Researcher: The target is a putative glutaredoxin from Actinomycetes: MRDQGSENTEPTGNADDGLVVYWRPMCPFCMKLRAQLRVKGLQYTAVNIWRDPEAAAFVRSVADGNETVPTVTVAGKPMVNPSLNRLVAAVGERAPHLLHRQD

The starting nanobody, numbered sequentially, is: QVQLVESGGGLVQAGGSLRLSCAVSGRTSSVFAMGWFRQAPGKEREFVATIFWLTGRLLYADSVKGRFTISRDTAKNMVFLQMNSLKIEDTALYYCAVGTYYIPSRVRTPEGYDYWGQGTQVTVSS

Predicted complex (target, then binder):
């Protein structure tokens, strides 16, 4: 998990692509959401858009041209700055295996 | 829904060249990346090259760097693979693929791509 310097992917417990969180440093909403996901035990992949121009471009393509973070994909479907409740509901609908993950 | 059609495969002698084409249709506004993969008989599907649609940035497998060139025609929604200095080990079924979202660790793997063509055969003879 500890950064590889130039890599902007920070996996938080698995390589499961069901939940991806696009974030940046010094983003309070990003830190809150990532902490909330860890408390819930939801596995996710973190992508730092400041270290990956392609990730930043992806976020702009789904957030009306803005680099709005946090942006999340649940089984590939984007959600811009979702609440935890809305995110968990989307996980239950599109990637329910993440809710049953034994840990 | 995205549909992909490959063309341009064939039989060629080692050292020769081929140009593959992939036409993309359907909901093309969701395309994030287009890539080429290949699969030789009895082997896993292997990454060849990708172009990121939003930025134009290119990625290549080490085995094809300097010999293959991926390019695009954005007006026609086409991607091309120019294959030069072909070797017998380049023989494979070549697939065009589209990804609609981005996971950096998967861009060089089939799991990073949502839609696939049916493939075009490239056979390199001695």
């Amino acid at each position: 998990m500890r950064d590889q310097g130039s890599e902007n992917t920070e996996p938080t417990g698995n390589a499961d692509d069901g939940l991806v969180v696009y974030w940046r440093p010094m983003c309070p909403f990003c830190m809150k959401l990532r902490a909330q996901l860890r408390v819930k035990g939801l596995q996710y992949t973190a992508v730092n858009i400041w270290r990956d121009p392609e990730a930043a471009a992806f976020v702009r393509s789904v957030a009306d041209g803005n680099e709005t973070v946090p942006t999340v994909t649940v089984a590939g479907k984007p959600m811009v700055n979702p609440s935890l409740n809305r995110l968990v509901a989307a996980v239950g609908e599109r990637a329910p295996h993440l809710l049953h993950r034994q840990d | 829904q995205v549909q992909l059609v490959e063309s341009g495969g064939g039989l060629v002698q080692a050292g020769g060249s081929l140009r593959l084409s992939c036409a993309v249709s359907g909901r093309t506004s969701s395309v994030f990346a287009m890539g080429w993969f290949r699969q030789a008989p009895g082997k896993e599907r292997e990454f060849v090259a990708t172009i990121f649609w939003l930025t134009g940035r290119l990625l290549y497998a080490d085995s094809v760097k300097g010999r293959f060139t991926i390019s695009r025609d954005t007006a026609k929604n086409m991607v091309f693979l120019q294959m030069n200095s072909l070797k017998i080990e380049d023989t494979a079924l070549y697939y065009c693929a589209v990804g609609t979202y981005y996971i950096p660790s998967r861009v060089r793997t089939p799991e990073g791509y949502d839609y696939w063509g049916q493939g075009t055969q490239v056979t390199v003879s001695s």

Modeller: Every structure and every effect on binding described here comes from computation, not from experiment.

Researcher: What does I103V+S105R do in the binder's CDR3?

Modeller: I103 rests against target V20, while S105 has no lasting contact. The pair is predicted to boost binding and becomes the template. V103 only grazes target D17 and V20, but R105 forms a salt bridge with D17. The binder shifts, and its R106 loses a hydrogen bond to the target's A15 backbone. The new charge pair may outweigh that loss, though neither mutation is isolated.

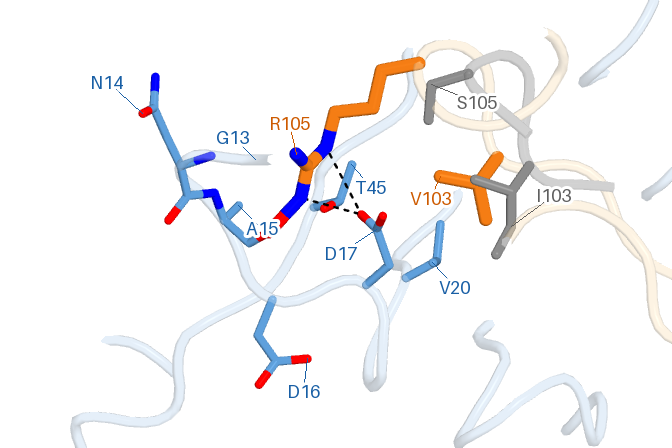
I103V+S105R near target D17 and V20, with old side chains gray, new ones orange and target residues blue. Throughout, dashed lines are the polar contacts of just the one model drawn; the text counts only contacts that most of the models share.

Researcher: What about S29L+L54N?

Modeller: S29 in CDR1 has no steady partner, and L54 in CDR2 lies against target A57. Predicted affinity falls, so the template stays. L29 finds no partner either, and N54 just brushes target A57, F58 and S61. Looser packing on that helix may contribute.

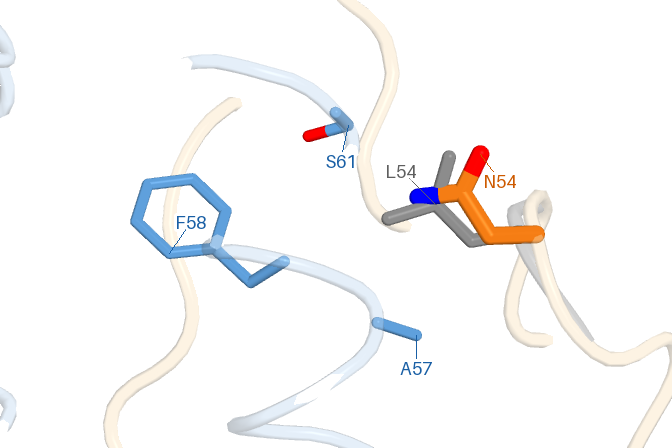
L54N beside target A57, F58 and S61.

Researcher: And L54M+R105G?

Modeller: These replace the leucine on target A57 and the arginine paired with target D17. The modelled interaction gets weaker, and both are dropped. In a shifted pose, M54 meets target S61 and G105 skims target G5. Binder R108 gains a salt bridge to target D3, but binder R106 stops packing against D17. Losing the hold on that aspartate is a plausible cause.

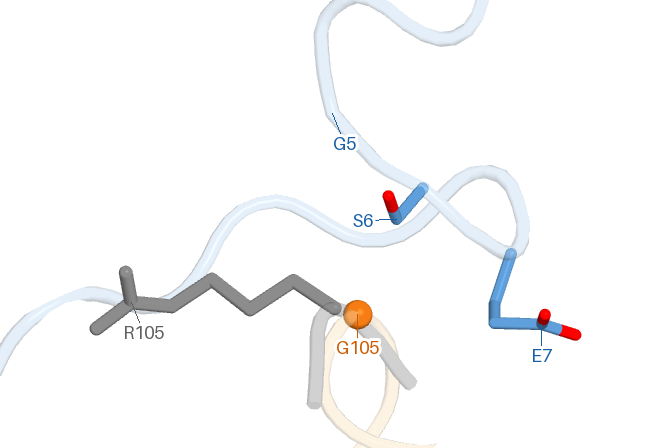
R105G with target G5, S6 and E7.

Researcher: How does F52L+V103S fare?

Modeller: F52 in CDR2 sits against target E54, and V103 lightly touches target D17 and V20. Predicted affinity falls sharply. No reliable pose emerges, so new contacts are unknown. Both mutations remove nonpolar surface, and either could be responsible.

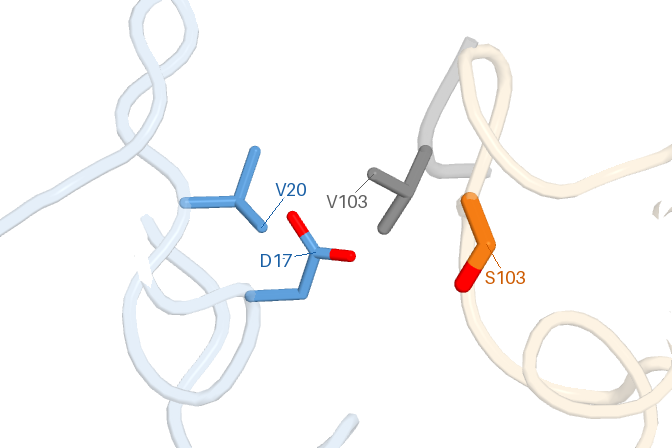
V103S overlaid on the template's pose, near target D17 and V20.

Researcher: What does S29L do alone?

Modeller: S29 has no stable contact with the target. Predicted affinity is about the same, and serine stays. The pose moves, but leucine also goes unpartnered. The earlier loss with S29L+L54N therefore seems to involve N54 or the combination.

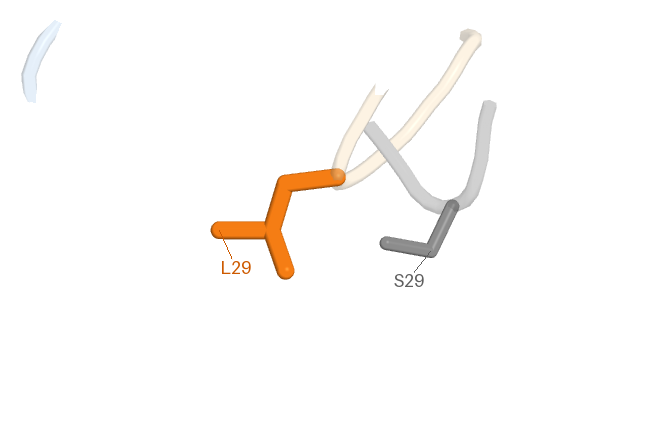
S29L, with no target residue close enough to draw.

Researcher: What happens with V31T+L54N?

Modeller: V31 in CDR1 lacks a steady contact, and L54 leans on target A57. The modelled interaction gets stronger, making this the template. T31 grazes target F58, and N54 now settles against A57. As the binder repositions, its S30 gains target F58 and its Y101 gains target V20, while its F32 leaves target E54. Since L54N also appears in a weaker variant, its effect probably depends on the accompanying mutation and the pose.

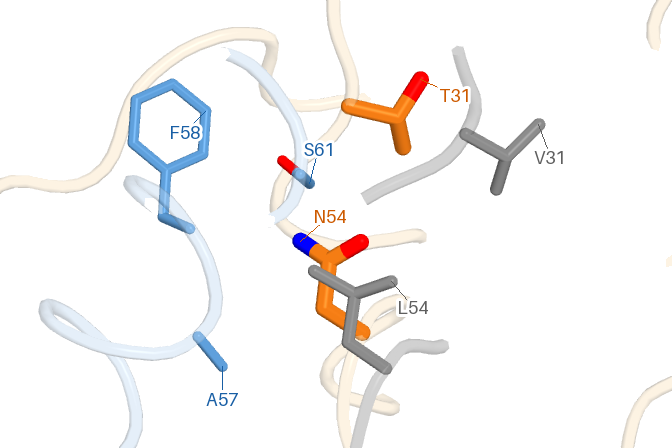
V31T+L54N beside target A57, F58 and S61.

Researcher: And E111L, in CDR3?

Modeller: E111 makes a backbone hydrogen bond with target N14. Predicted binding is essentially unchanged, so the mutation is not kept. L111 has no regular partner, and a shift takes binder Y102 off target F58 and binder V103 off target D17. The contacts do not explain why these losses cost so little.

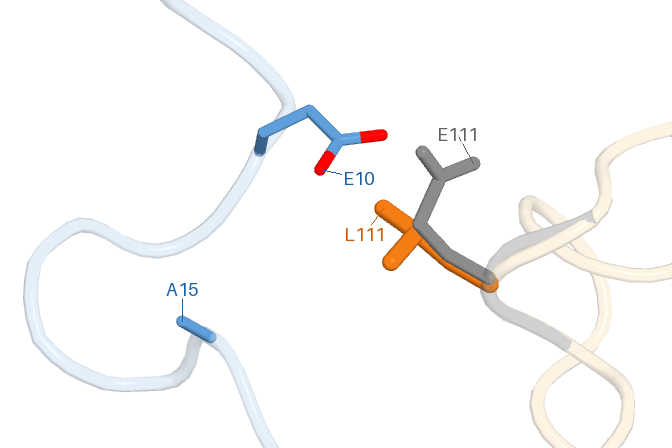
E111L with target E10 and A15.

Researcher: What does F32Y do?

Modeller: F32 in CDR1 packs against target F58. Adding the hydroxyl is predicted to boost binding, and Y32 joins the template. It still meets F58, in a shifted pose. Tyrosine preserves the aromatic contact and may suit a partly exposed site, but no new hydrogen bond accounts for the gain.

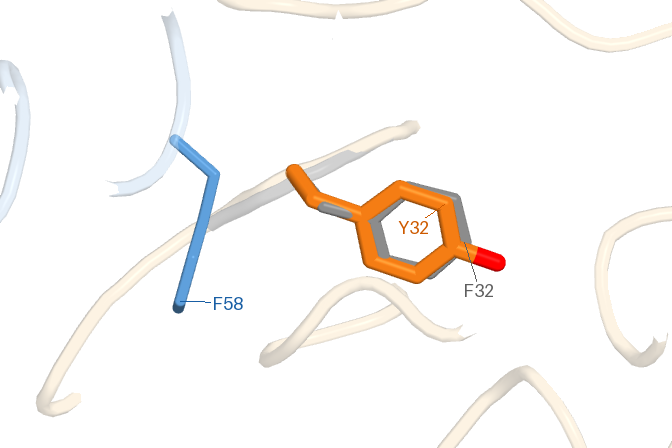
F32Y beside target F58.

Researcher: How does S29L behave on this template?

Modeller: S29 now brushes target G76 and P78. The modelled interaction holds about level, and serine is retained. L29 lies against target K77, a contact that apparently adds little.

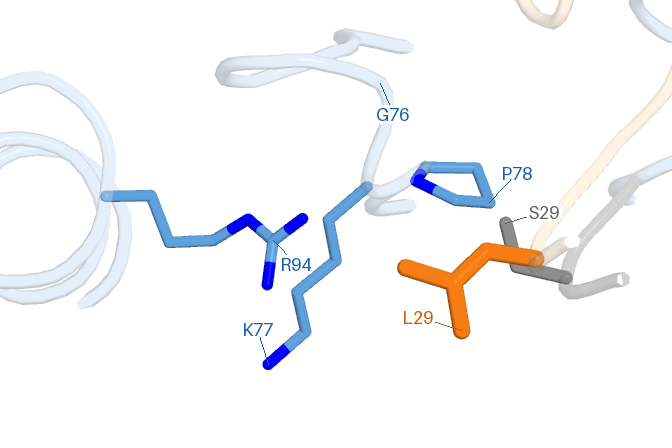
S29L near target G76, K77, P78 and R94.

Researcher: What about S29A+P104R?

Modeller: S29 skims target G76 and P78, while P104 in CDR3 sits on V47 in a target strand. The pair is predicted to diminish binding greatly, and no dependable pose results. Because position 29 tolerates leucine, suspicion falls on P104R, which trades a rigid ring for a long, charged chain at a nonpolar contact. It is not tested alone, however.

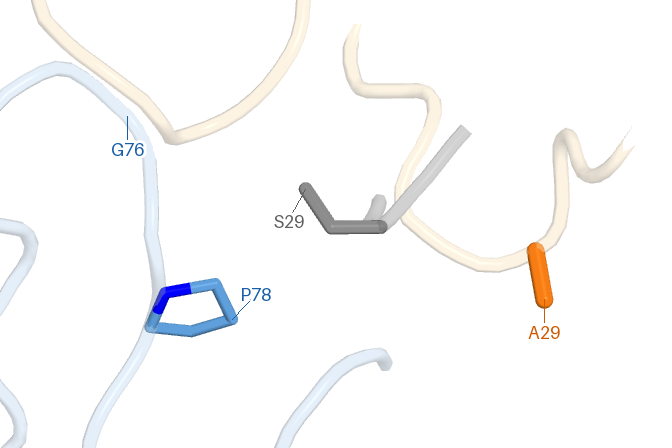
S29A overlaid on the template's pose, near target G76 and P78.

Researcher: And F52L by itself?

Modeller: F52 lies against target E54. Predicted affinity falls steeply, so phenylalanine stays. L52 still touches E54, so merely keeping the contact is not enough. A broad, flat ring may cover the glutamate's carbon chain or support the neighbouring binder loops better than leucine can.

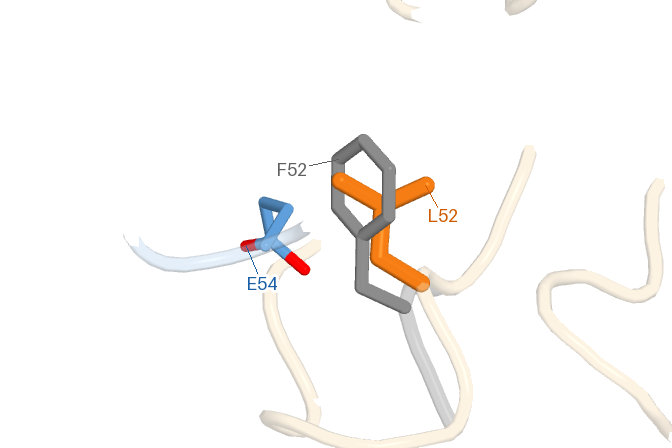
F52L beside target E54.

Researcher: What comes of Y32D+F52L?

Modeller: Y32 contacts target F58, and F52 contacts target E54. The modelled interaction gets much weaker, with no trustworthy placement of the binder. F52L could suffice to explain this. Aspartate also seems a poor partner for a phenyl ring, but its share cannot be separated.

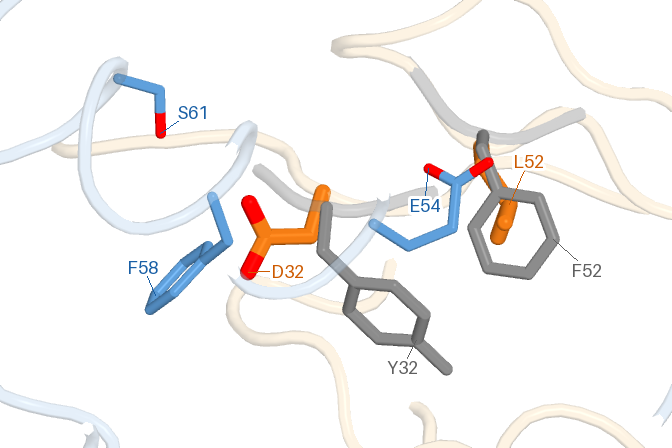
Y32D+F52L overlaid on the template's pose, with target E54, F58 and S61.

Researcher: What does D114E do?

Modeller: D114 in CDR3 makes no persistent contact with the target. Predicted affinity rises, and E114 is carried forward. Glutamate keeps the charge and adds one methylene, yet has no steady partner either, so the contacts leave this gain unexplained.

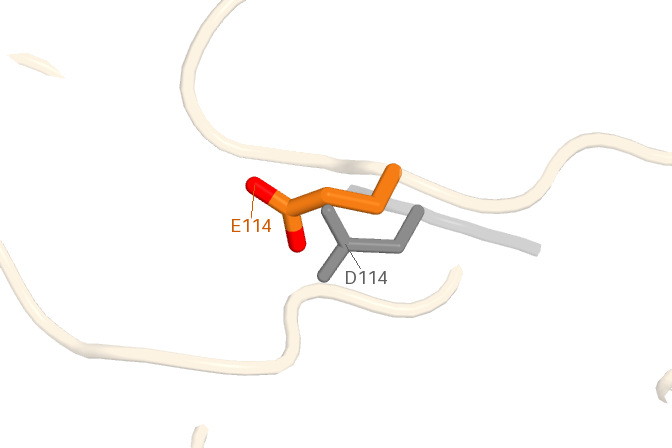
D114E, with no target residue within drawing range.

Researcher: How about Y102N?

Modeller: Y102 in CDR3 makes a backbone hydrogen bond with target Y22, hydrogen bonds to target D52, and nestles against target D52, E54, A55 and F58. The mutation is predicted to diminish binding severely and is discarded. The variant has no convincing pose. Asparagine can form hydrogen bonds, but probably lacks the reach and ring surface to span this site between strand and helix.

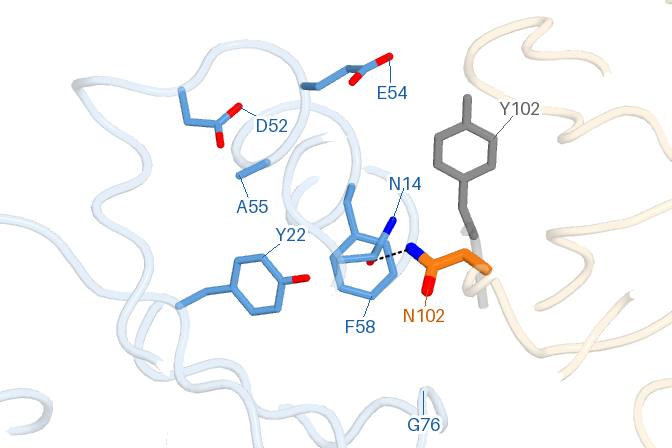
Y102N among target Y22, D52, E54, A55 and F58.

Researcher: And Y32W+F52V?

Modeller: Y32 rests on target F58, and F52 on target E54. Predicted affinity falls a long way. W32 reaches both target residues and V52 still meets E54, but binder T55 loses its hydrogen bond to E54 and binder V103 leaves target V20. As with leucine, the missing ring at 52 is a likely cause, though the bulkier tryptophan may contribute.

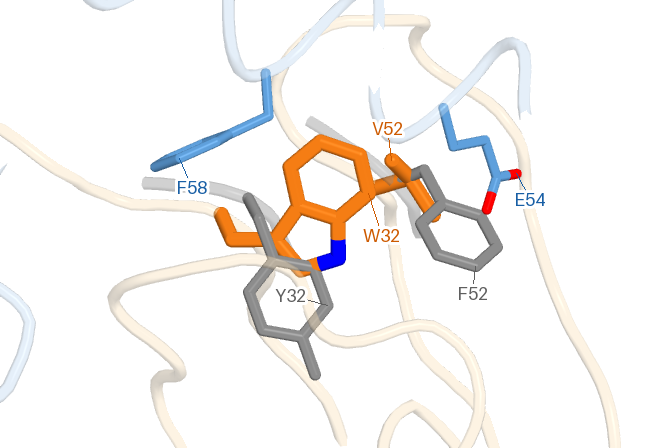
Y32W+F52V beside target E54 and F58.

Researcher: What happens with S30N+F52Q?

Modeller: S30 touches target F58, and F52 covers target E54. The modelled interaction becomes far weaker, leaving the binder's position uncertain. That fits a need for phenylalanine's ring at 52, although S30N cannot be cleared.

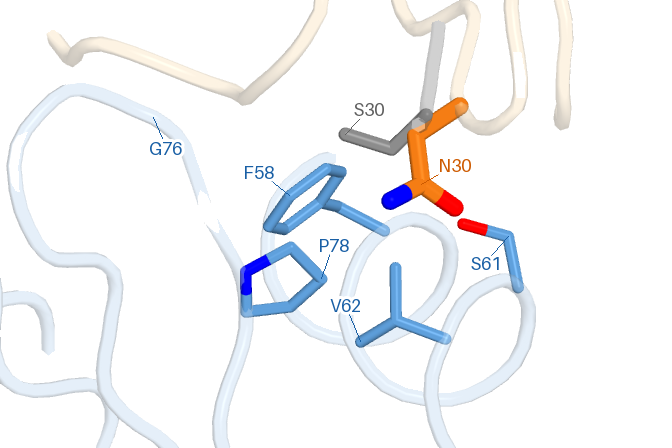
S30N overlaid on the template's pose, near target F58, S61 and V62.

Researcher: What about Y102L+R106Y?

Modeller: Y102 bridges target Y22, D52 and the helix carrying F58, while R106 lies against target D17 and forms a salt bridge with it. Predicted affinity falls heavily, and the template stands. No pose is reliable enough to show new contacts. Leucine lacks tyrosine's ring and hydroxyl, and Y106 lacks arginine's charge, so both may do harm.

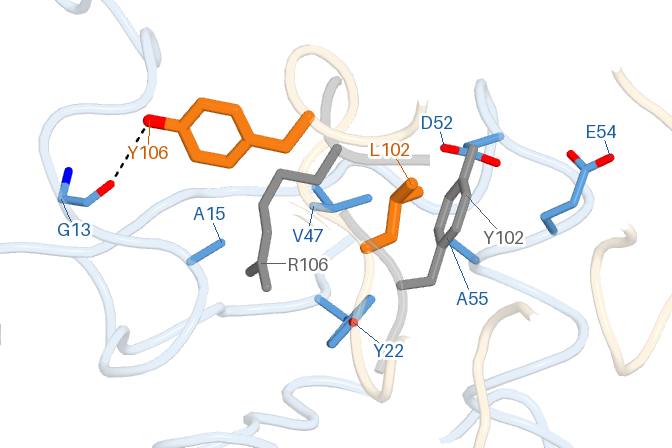
Y102L+R106Y with target A15, Y22, D52 and E54.

Researcher: Which design is best overall?

Modeller: The template carrying V31T+F32Y+L54N+I103V+S105R+D114E has a confidently modelled interface and is predicted to bind far more strongly than the starting nanobody: QVQLVESGGGLVQAGGSLRLSCAVSGRTSSTYAMGWFRQAPGKEREFVATIFWNTGRLLYADSVKGRFTISRDTAKNMVFLQMNSLKIEDTALYYCAVGTYYVPRRVRTPEGYEYWGQGTQVTVSS

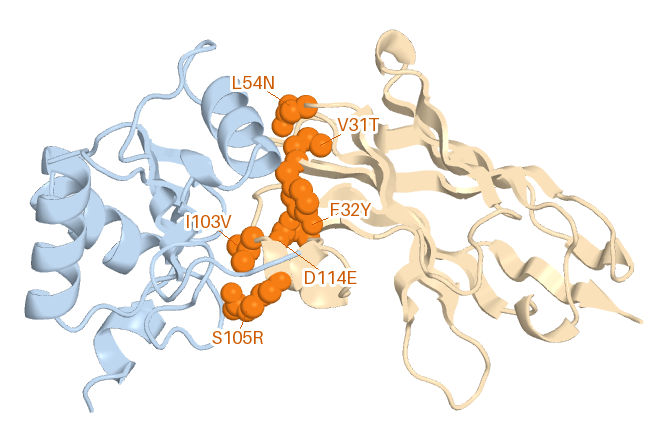
The final complex, with the target pale blue, the binder pale orange and side chains that differ from the start as orange spheres.

Researcher: What does this target want from a binder?

Modeller: The predictions favor aromatic side chains against the target helix bearing E54 and F58. Single mutations make the clearest case for binder F52 and Y102, the latter also hydrogen bonding to target Y22 and D52, and they prefer tyrosine to phenylalanine at binder position 32. Binder T55 and R57 give target E54 a hydrogen bond and a salt bridge, while binder S30 and N54 meet target F58 and A57.

On the target's strands, the model places nonpolar surface: binder Y101 and V103 on V20, and binder P104 on V47. Target D17 pairs with the positive charges of binder R105 and R106. These preferences are less certain, resting on contacts or paired mutations.

The predictions argue against smaller, nonaromatic residues at binder positions 52 and 102 and, more tentatively, against replacing P104 or either arginine facing target D17. Leucine at binder position 29 or 111 brings no predicted benefit.